Swapping residues in a minibinder for a Bacillus transposase

The target is a transposase family protein from Bacillus: MFSVLLELPEFEVVNQETFPTHYLVHVMKNAEEDRCPHCGFTSLSVHDKRTRKVRDISVLNKPLFLLVFVKRYRCQNCQEVFSDSFESVASHQHYTNRFRLFIYDQVLGTTIQDISRKYQIAYSTVERIFYSVAHEKANHHQLVMHDIQNGQDISLSLDEISIRKGHKYETVLYKPIKALSWA

The starting binder is: MSREKEKEIFLILAKYRRKFDEENGYNGGNANSMTEEQYEEFDKKEDDFFKSHADEIKKLEEEVLKK

The predicted pose of the binder on its target:
């Protein structure tokens, strides 16, 4: 039942715990054929097992945490050790990708301080989430502009490109201002 | 290893994780008030905790695998 509401299809929900202040949902990646990222071989042995606790989108006005089962593998062909990877959460992150995007979107409507208070997340953590997502978006924009400049002749509007892009993104990335709402 | 045995092992790890969280006041409800430095310190404490219980956890895992 709860797994349908979770909408993270790569995970199977194997247990759920309800606390006065939050939910904790135990998840395991669905079975699939794993391949060594170095050599592509499928003969893998399990090296060790760990858990990760990751915050996801709140449910029923409570914080939701995922407890994620994580395996590390050893490739029998090349002997490389590597961890499970997930589409829903990057390695070493304490937040799901959708939670990071949710926080970014929330900050666009107000301030980092307001979001920090509302979700009970440290100001510096909200700031880091916001600017890291903003940087990822700006980096994609910078790469597009770079490709245009490299493929265009001198008659194109170089002033228009350099003025609008570089200065605005740096300002927005360092301050929670309304300029991000049109980016 | 069977999926059922993996779930039993996960339950063992979850019990140790709960003990760690309670001992360190990380109960989930307001857990995300931490700064980046506090997260790094917390991750180190977590690693040290599981290393200090590694032999006990391994024995429990081996009992599951023998079934």
């Amino acid at each position: 039942m709860f797994s349908v509401l979770l909408e993270l299809p790569e995970f199977e929900v194997v247990n759920q715990e309800t606390f006065p202040t939050h939910y904790l949902v135990h998840v395991m990646k669905n079975a699939e054929e794993d391949r060594c990222p170095h050599c592509g071989f499928t003969s893998l042995s399990v090296h060790d097992k760990r858990t990760r606790k990751v915050r996801d989108i709140s449910v029923l006005n409570k914080p939701l945490f995922l407890l994620v089962f994580v395996k590390r593998y050893r490739c029998q062909n090349c002997q490389e050790v590597f961890s499970d990877s997930f589409e829903s959460v990057a390695s070493h992150q304490h937040y799901t990708n959708r939670f990071r995007l949710f926080i970014y979107d929330q900050v666009l409507g107000t301030t980092i301080q307001d979001i920090s208070r509302k979700y009970q997340i440290a100001y510096s953590t909200v700031e880091r989430i916001f600017y890291s997502v903003a940087h990822e978006k700006a980096n994609h924009h910078q790469l597009v502009m770079h490709d245009i400049q490299n493929g265009q002749d001198i008659s194109l509007s170089l002033d228009e490109i350099s003025i609008r892009k570089g200065h605005k993104y740096e300002t927005v990335l360092y301050k929670p201002i309304k300029a991000l709402s049109w980016a | 290893m069977s999926r059922e045995k993996e779930k039993e092992i996960f339950l063992i790890l979850a019990k140790y994780r709960r003990k760690f969280d309670e001992e360190n006041g990380y109960n989930g409800g307001n857990a995300n008030s931490m700064t980046e430095e506090q997260y790094e310190e917390f991750d180190k404490k977590e690693d040290d905790f599981f290393k200090s219980h590694a032999d006990e956890i391994k024995k429990l895992e081996e009992e599951v695998l023998k079934k």

All structures and binding outcomes here are computed predictions, and none has been tested by experiment.

Round 1. Does Ala14→Pro + Arg18→Ile + Glu36→Ser weaken binding relative to the starting binder, our first template?

Result: Yes, it is predicted to, so the template stays. Pro14 packs more closely against the target's His26 and Leu67, but proline tends to strain a helix. Ile18 gives up arginine's salt bridge to the target's Glu17 and its packing on Phe19, while Ser36 loses the salt bridge to the target's Arg128. Any of these could contribute.

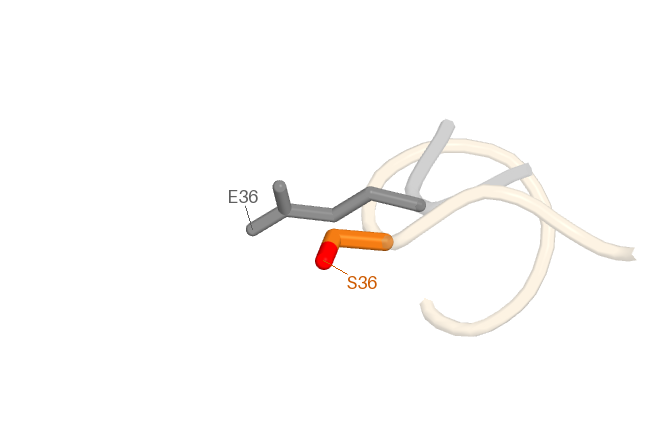
Glu36→Ser, with the old binder overlaid on the new pose and the old side chain gray, the new one orange, and no target residue (blue in these close-ups) near enough to draw. Here and below, any dashes link polar atoms that lie close in one sampled model; a bond that most other predictions lack is treated as absent in the text.

Round 2. Gly29→Leu: keep or toss, binding-wise?

Result: Either, since predicted binding is about the same; the template stays. In the binder's second helix, Gly29 only grazes the target's His22 and Phe65. Leucine rests against the target's Pro63, a contact that apparently adds little.

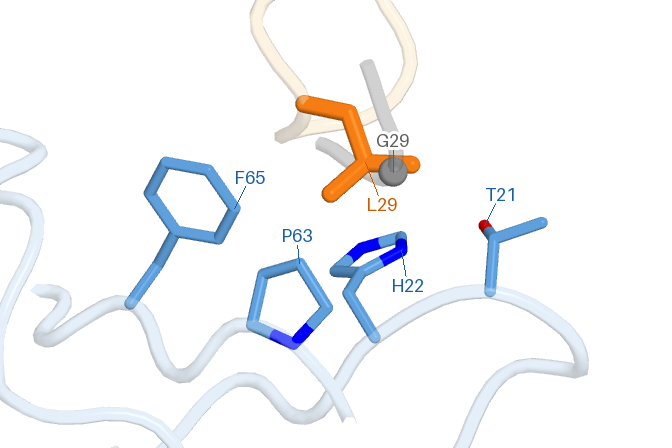
Gly29→Leu with the target's Thr21, His22, Pro63 and Phe65.

Round 3. How does Ala31→Phe change affinity for the target?

Result: It probably raises it, and this variant becomes the template. Ala31, also in the second helix, has no lasting contact, whereas phenylalanine reaches the target's Lys53 and Phe65. A ring suits both lysine's hydrocarbon stem and another ring, which likely explains the gain. Nearby, the binder's Arg17 picks up contacts with the target's Thr51 and Leu67, and the binder's Tyr26 forms a backbone hydrogen bond to the target's Lys53.

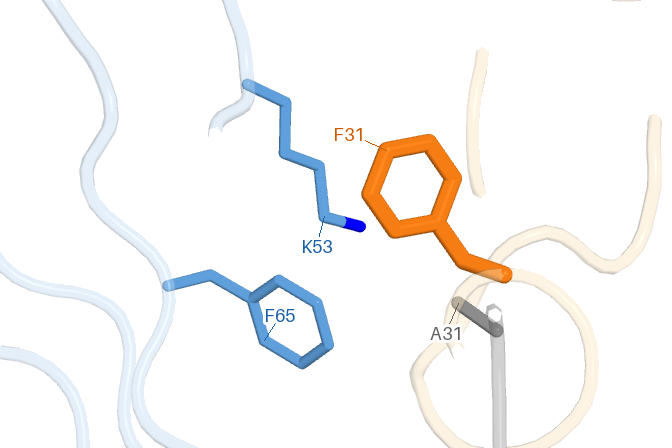
Ala31→Phe with the target's Lys53 and Phe65.

Round 4. Is binding gained or reduced with Asn32→Ala?

Result: Neither, by the prediction, and the template is retained. Asn32 hydrogen-bonds to the target's Arg55 and to the backbone of Tyr119 and Gln120. Alanine instead packs against the target's Arg55 and Phe65. Either that compensates, or the hydrogen bonds are worth little more than bonds to water.

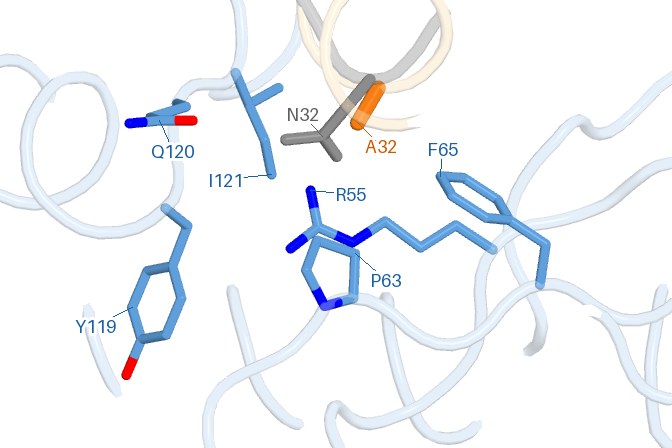
Asn32→Ala with the target's Arg55, Pro63, Phe65, Tyr119, Gln120 and Ile121.

Round 5. Rank Phe31→Leu + Asn32→Ala + Tyr39→Leu against the template: which binds more strongly?

Result: The template is predicted to, so it stays. Leu31 still meets the target's Lys53 and Phe65, though the backbone bond from the binder's Tyr26 disappears. Ala32 again forfeits asparagine's hydrogen bonds. In the third helix, Leu39 keeps the target's His94 but loses the packing and hydrogen bond to Tyr95. Since Ala32 alone is tolerated, suspicion falls on losing one or both rings.

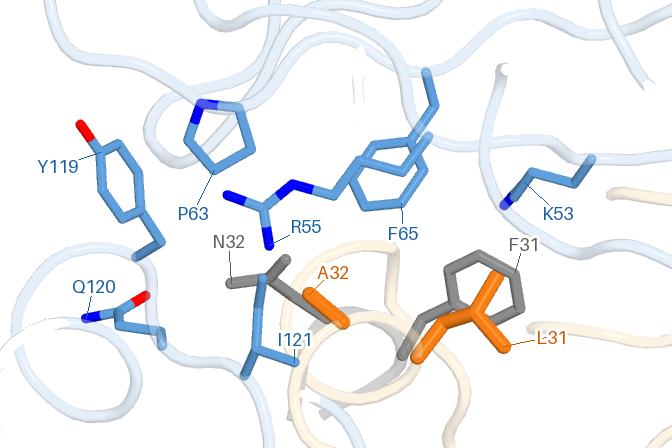
Asn32→Ala and Phe31→Leu with the target's Lys53, Arg55, Pro63, Phe65, Tyr119, Gln120 and Ile121.

Round 6. Would Glu36→Gln + Tyr39→Phe + Glu61→Ile disrupt binding?

Result: Yes, modelled binding suffers, and the swaps are dropped. All three sit in the third helix. Gln36 trades the salt bridge with the target's Arg128 for a hydrogen bond. Phe39 still packs on the target's His94 and Tyr95 but has no hydroxyl to bond with, and Ile61 abandons the salt bridge to the target's Lys49. These polar losses may add up.

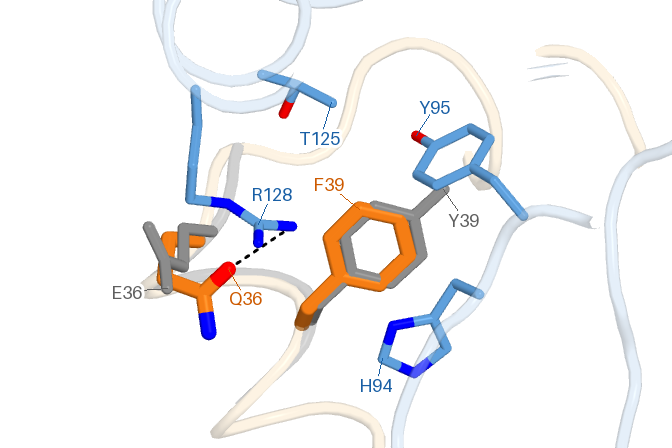
Tyr39→Phe and Glu36→Gln with the target's His94, Tyr95, Thr125 and Arg128.

Round 7. Does Ile9→Ala + Phe10→Tyr + Leu13→Glu weaken binding?

Result: Yes, the predicted loss is large, and the template stays. These first-helix residues lie against the target's strands. Ala9 no longer reaches the target's Lys49. Tyr10 keeps much of phenylalanine's packing and hydrogen-bonds to the backbone of the target's Leu67. Where Leu13 covers the target's Lys49, Arg50, Thr51 and Phe69, glutamate hardly makes contact. Stripping this nonpolar face is a plausible cause, though no single swap can be blamed.

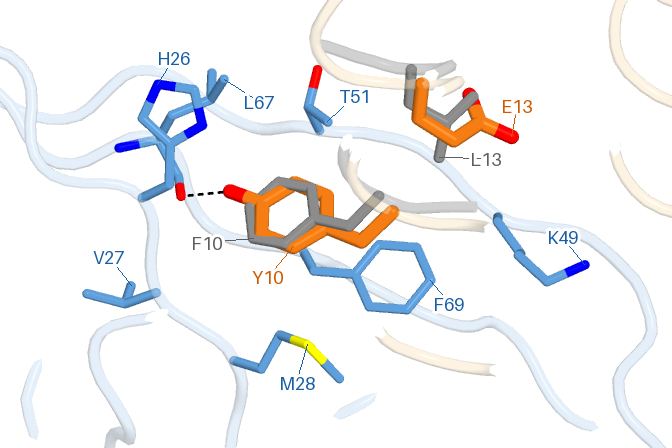
Phe10→Tyr and Leu13→Glu with the target's His26, Val27, Met28, Lys49, Thr51, Leu67 and Phe69.

Round 8. Arg17→Gln: keep or toss?

Result: Either; binding is expected to be much the same, and the template is unchanged. Like arginine, glutamine at this first-helix position hydrogen-bonds to the target's Thr51 and packs on Leu67, although the bond to the Thr51 backbone goes. The positive charge seems dispensable.

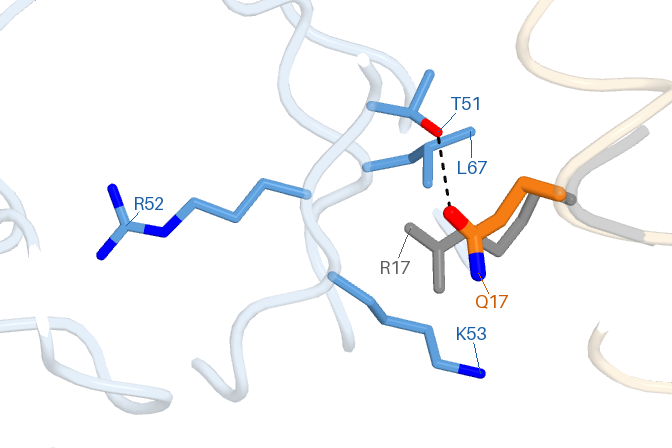
Arg17→Gln with the target's Thr51, Arg52, Lys53 and Leu67.

Round 9. How does Gly29→Leu change affinity now that the template carries Phe31?

Result: It probably leaves it unchanged, and the swap is not adopted. This time leucine packs on the target's Thr21, which glycine only brushes. Its shifting partner suggests a surface with room for it but no snug pocket.

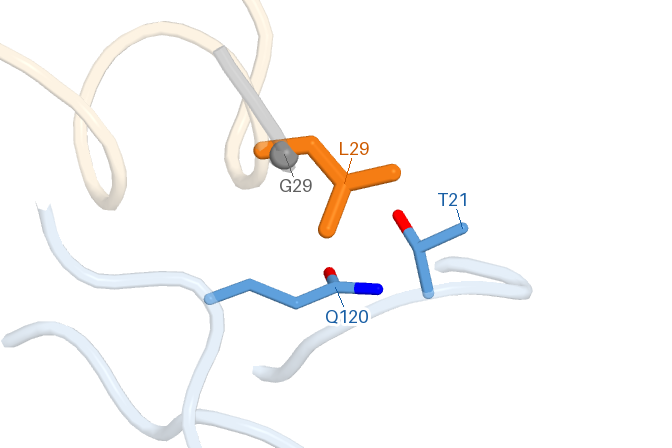
Gly29→Leu with the target's Thr21 and Gln120.

Round 10. Is binding gained or reduced with Asn32→Ala + Phe42→Tyr + Glu61→Met?

Result: Neither, as modelled, so the template stands. Ala32 holds the target's Arg55 only through a backbone hydrogen bond. Tyr42 just brushes the target's Lys53, where phenylalanine has no stable partner, and Met61 loses the salt bridge to the target's Lys49. Elsewhere, the binder's Glu36 loses its salt bridge and its Tyr39 some packing, while its Gly28 gains backbone bonds to the target's Thr21 and His22. Gains and losses may cancel.

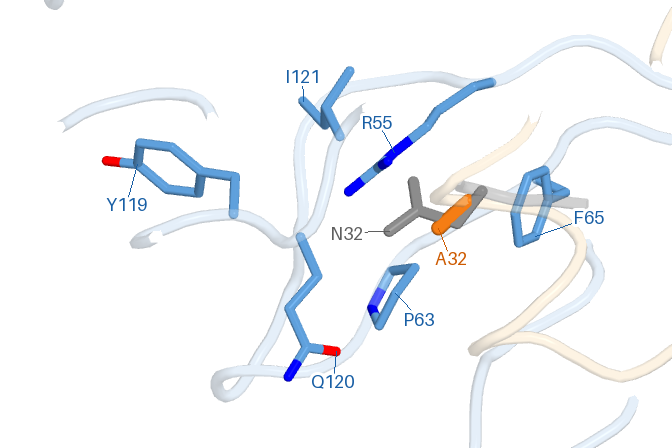
Asn32→Ala with the target's Arg55, Pro63, Phe65, Tyr119, Gln120 and Ile121.

Round 11. Rank Phe10→Glu against the template: which binds more strongly?

Result: Neither; they look equivalent in the prediction, and Phe10 is retained. Phenylalanine spans the target's Val14, His26, Val27, Met28, Thr51, Leu67 and Phe69. Glutamate keeps only Val14, His26 and Phe69, adding a hydrogen bond to His26. So much lost packing would normally cost something, and the contacts do not fully explain the tolerance.

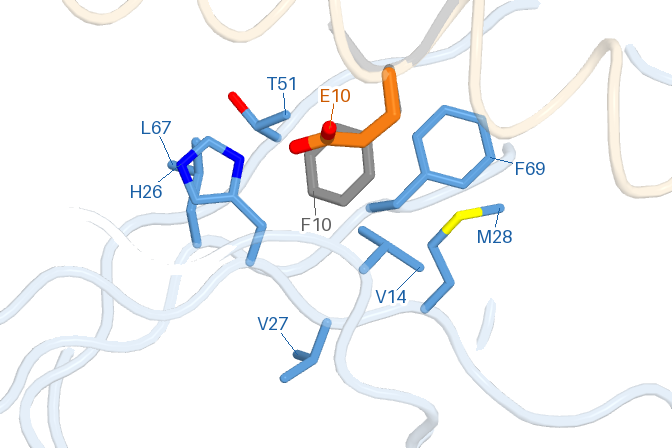
Phe10→Glu with the target's Val14, His26, Val27, Met28, Thr51, Leu67 and Phe69.

Round 12. Would Arg17→Gln + Gly29→Leu + Asn30→Lys disrupt binding?

Result: No, it is predicted to enhance binding, and all three swaps enter the template. Gln17 keeps a hydrogen bond to the target's Thr51 and the packing on Leu67, and Leu29 settles on the target's Thr21. Neither asparagine nor lysine at position 30 has a lasting target contact. The first two swaps are neutral alone and Lys30 is never tried alone, so the gain belongs to the set. The contacts leave it unexplained, though leucine and lysine, both good helix formers, might steady the second helix.

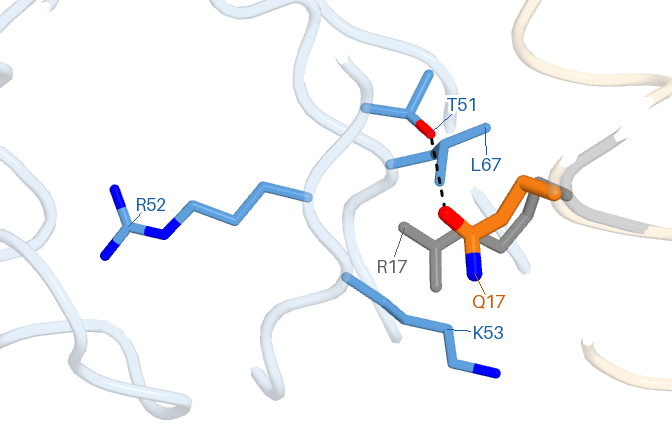
Arg17→Gln with the target's Thr51, Arg52, Lys53 and Leu67.

Round 13. Does Phe10→His + Ser33→Thr + Asp47→Gly weaken binding?

Result: Yes, in the prediction it does, and the template stays. His10 hydrogen-bonds to the target's His26 but packs only on His26, Leu67 and Phe69. Thr33 leans on the target's Gln120, which serine merely grazes. Gly47 loses the salt bridge to the target's Arg50 and may loosen the third helix. Because Glu10 is tolerated, reduced packing at position 10 need not be the cause.

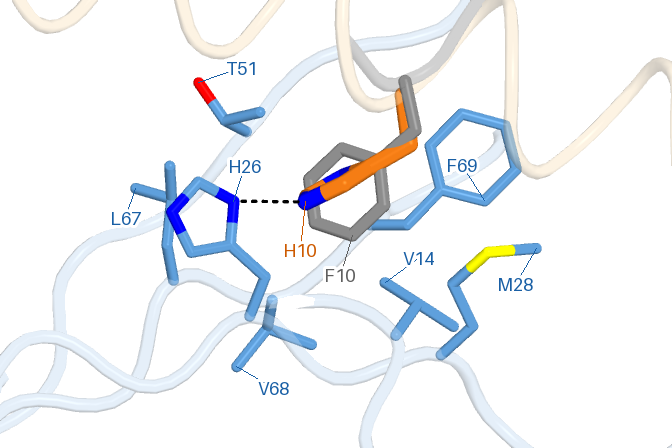
Phe10→His with the target's Val14, His26, Met28, Thr51, Leu67, Val68 and Phe69.

Round 14. Arg18→Glu + Phe31→Tyr + Asn32→Ser: keep or toss?

Result: Toss; predicted binding worsens. Glu18 loses arginine's hold on the target's Glu17 and Phe19 and brings a like charge near Glu17. Tyr31 preserves the ring's packing and adds a hydrogen bond to the backbone of the target's Lys53. Ser32 packs on the target's Arg55 and Phe65 without asparagine's hydrogen bonds. Since alanine is tolerated there, the charge reversal is the likelier culprit, though it is not isolated.

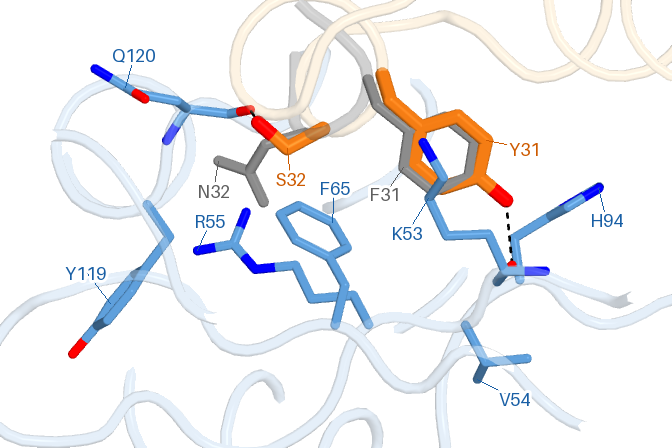
Asn32→Ser and Phe31→Tyr with the target's Lys53, Val54, Arg55, Phe65, His94, Tyr119 and Gln120.

Round 15. How does Glu61→Gln change affinity?

Result: It probably leaves it about the same, and Glu61 stays. The salt bridge to the target's Lys49 becomes a hydrogen bond. Together with round 10, this suggests that the charge pair contributes little.

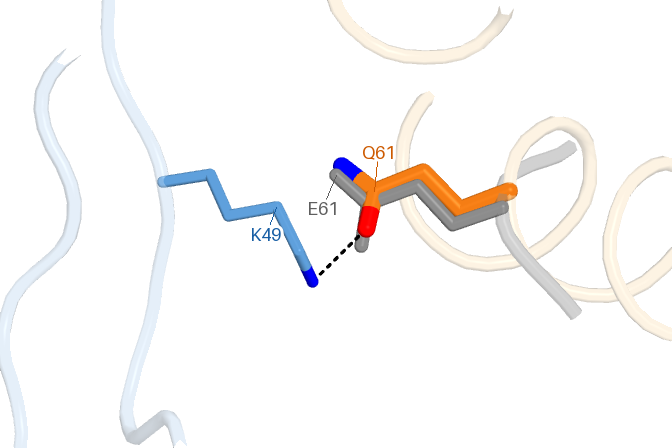
Glu61→Gln with the target's Lys49.

The best design is the template from round 12, carrying Arg17→Gln + Gly29→Leu + Asn30→Lys + Ala31→Phe. It has a confidently modelled interface and is predicted to bind far better than the starting binder.

Its sequence is: MSREKEKEIFLILAKYQRKFDEENGYNGLKFNSMTEEQYEEFDKKEDDFFKSHADEIKKLEEEVLKK

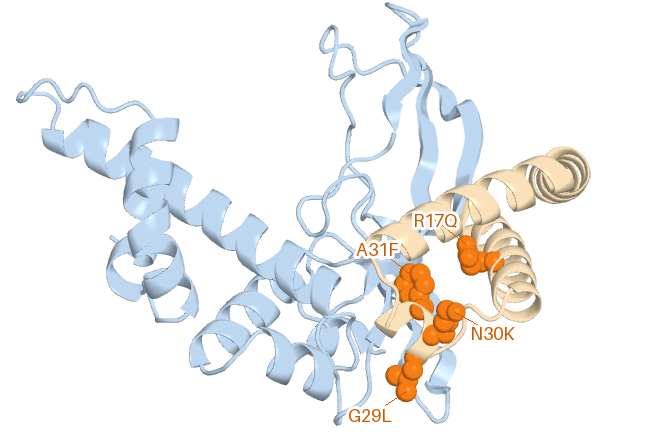
The final complex, with the target pale blue, the binder pale orange and the side chains that differ from the start as orange spheres.

What does this target want from a binder? The predictions most clearly favor phenylalanine at binder position 31, against the target's Lys53 and Phe65. They also favor Gln17, Leu29 and Lys30 as a set. The binder's Ile9, Phe10 and Leu13 provide a nonpolar face for the target's strands, although position 10 accepts glutamate.

Around that face, the predictions favor keeping the binder's Arg18 opposite the target's Glu17, Asp47 opposite Arg50, Glu36 beside Arg128, and Tyr39 against His94 and Tyr95. That evidence comes only from combined swaps. Binder positions 32 and 61 are more forgiving, accepting alanine and glutamine respectively. Avoid stripping the first helix's nonpolar face or removing several polar partners at once, and be wary of putting proline or glycine into a helix, or an acid opposite the target's Glu17.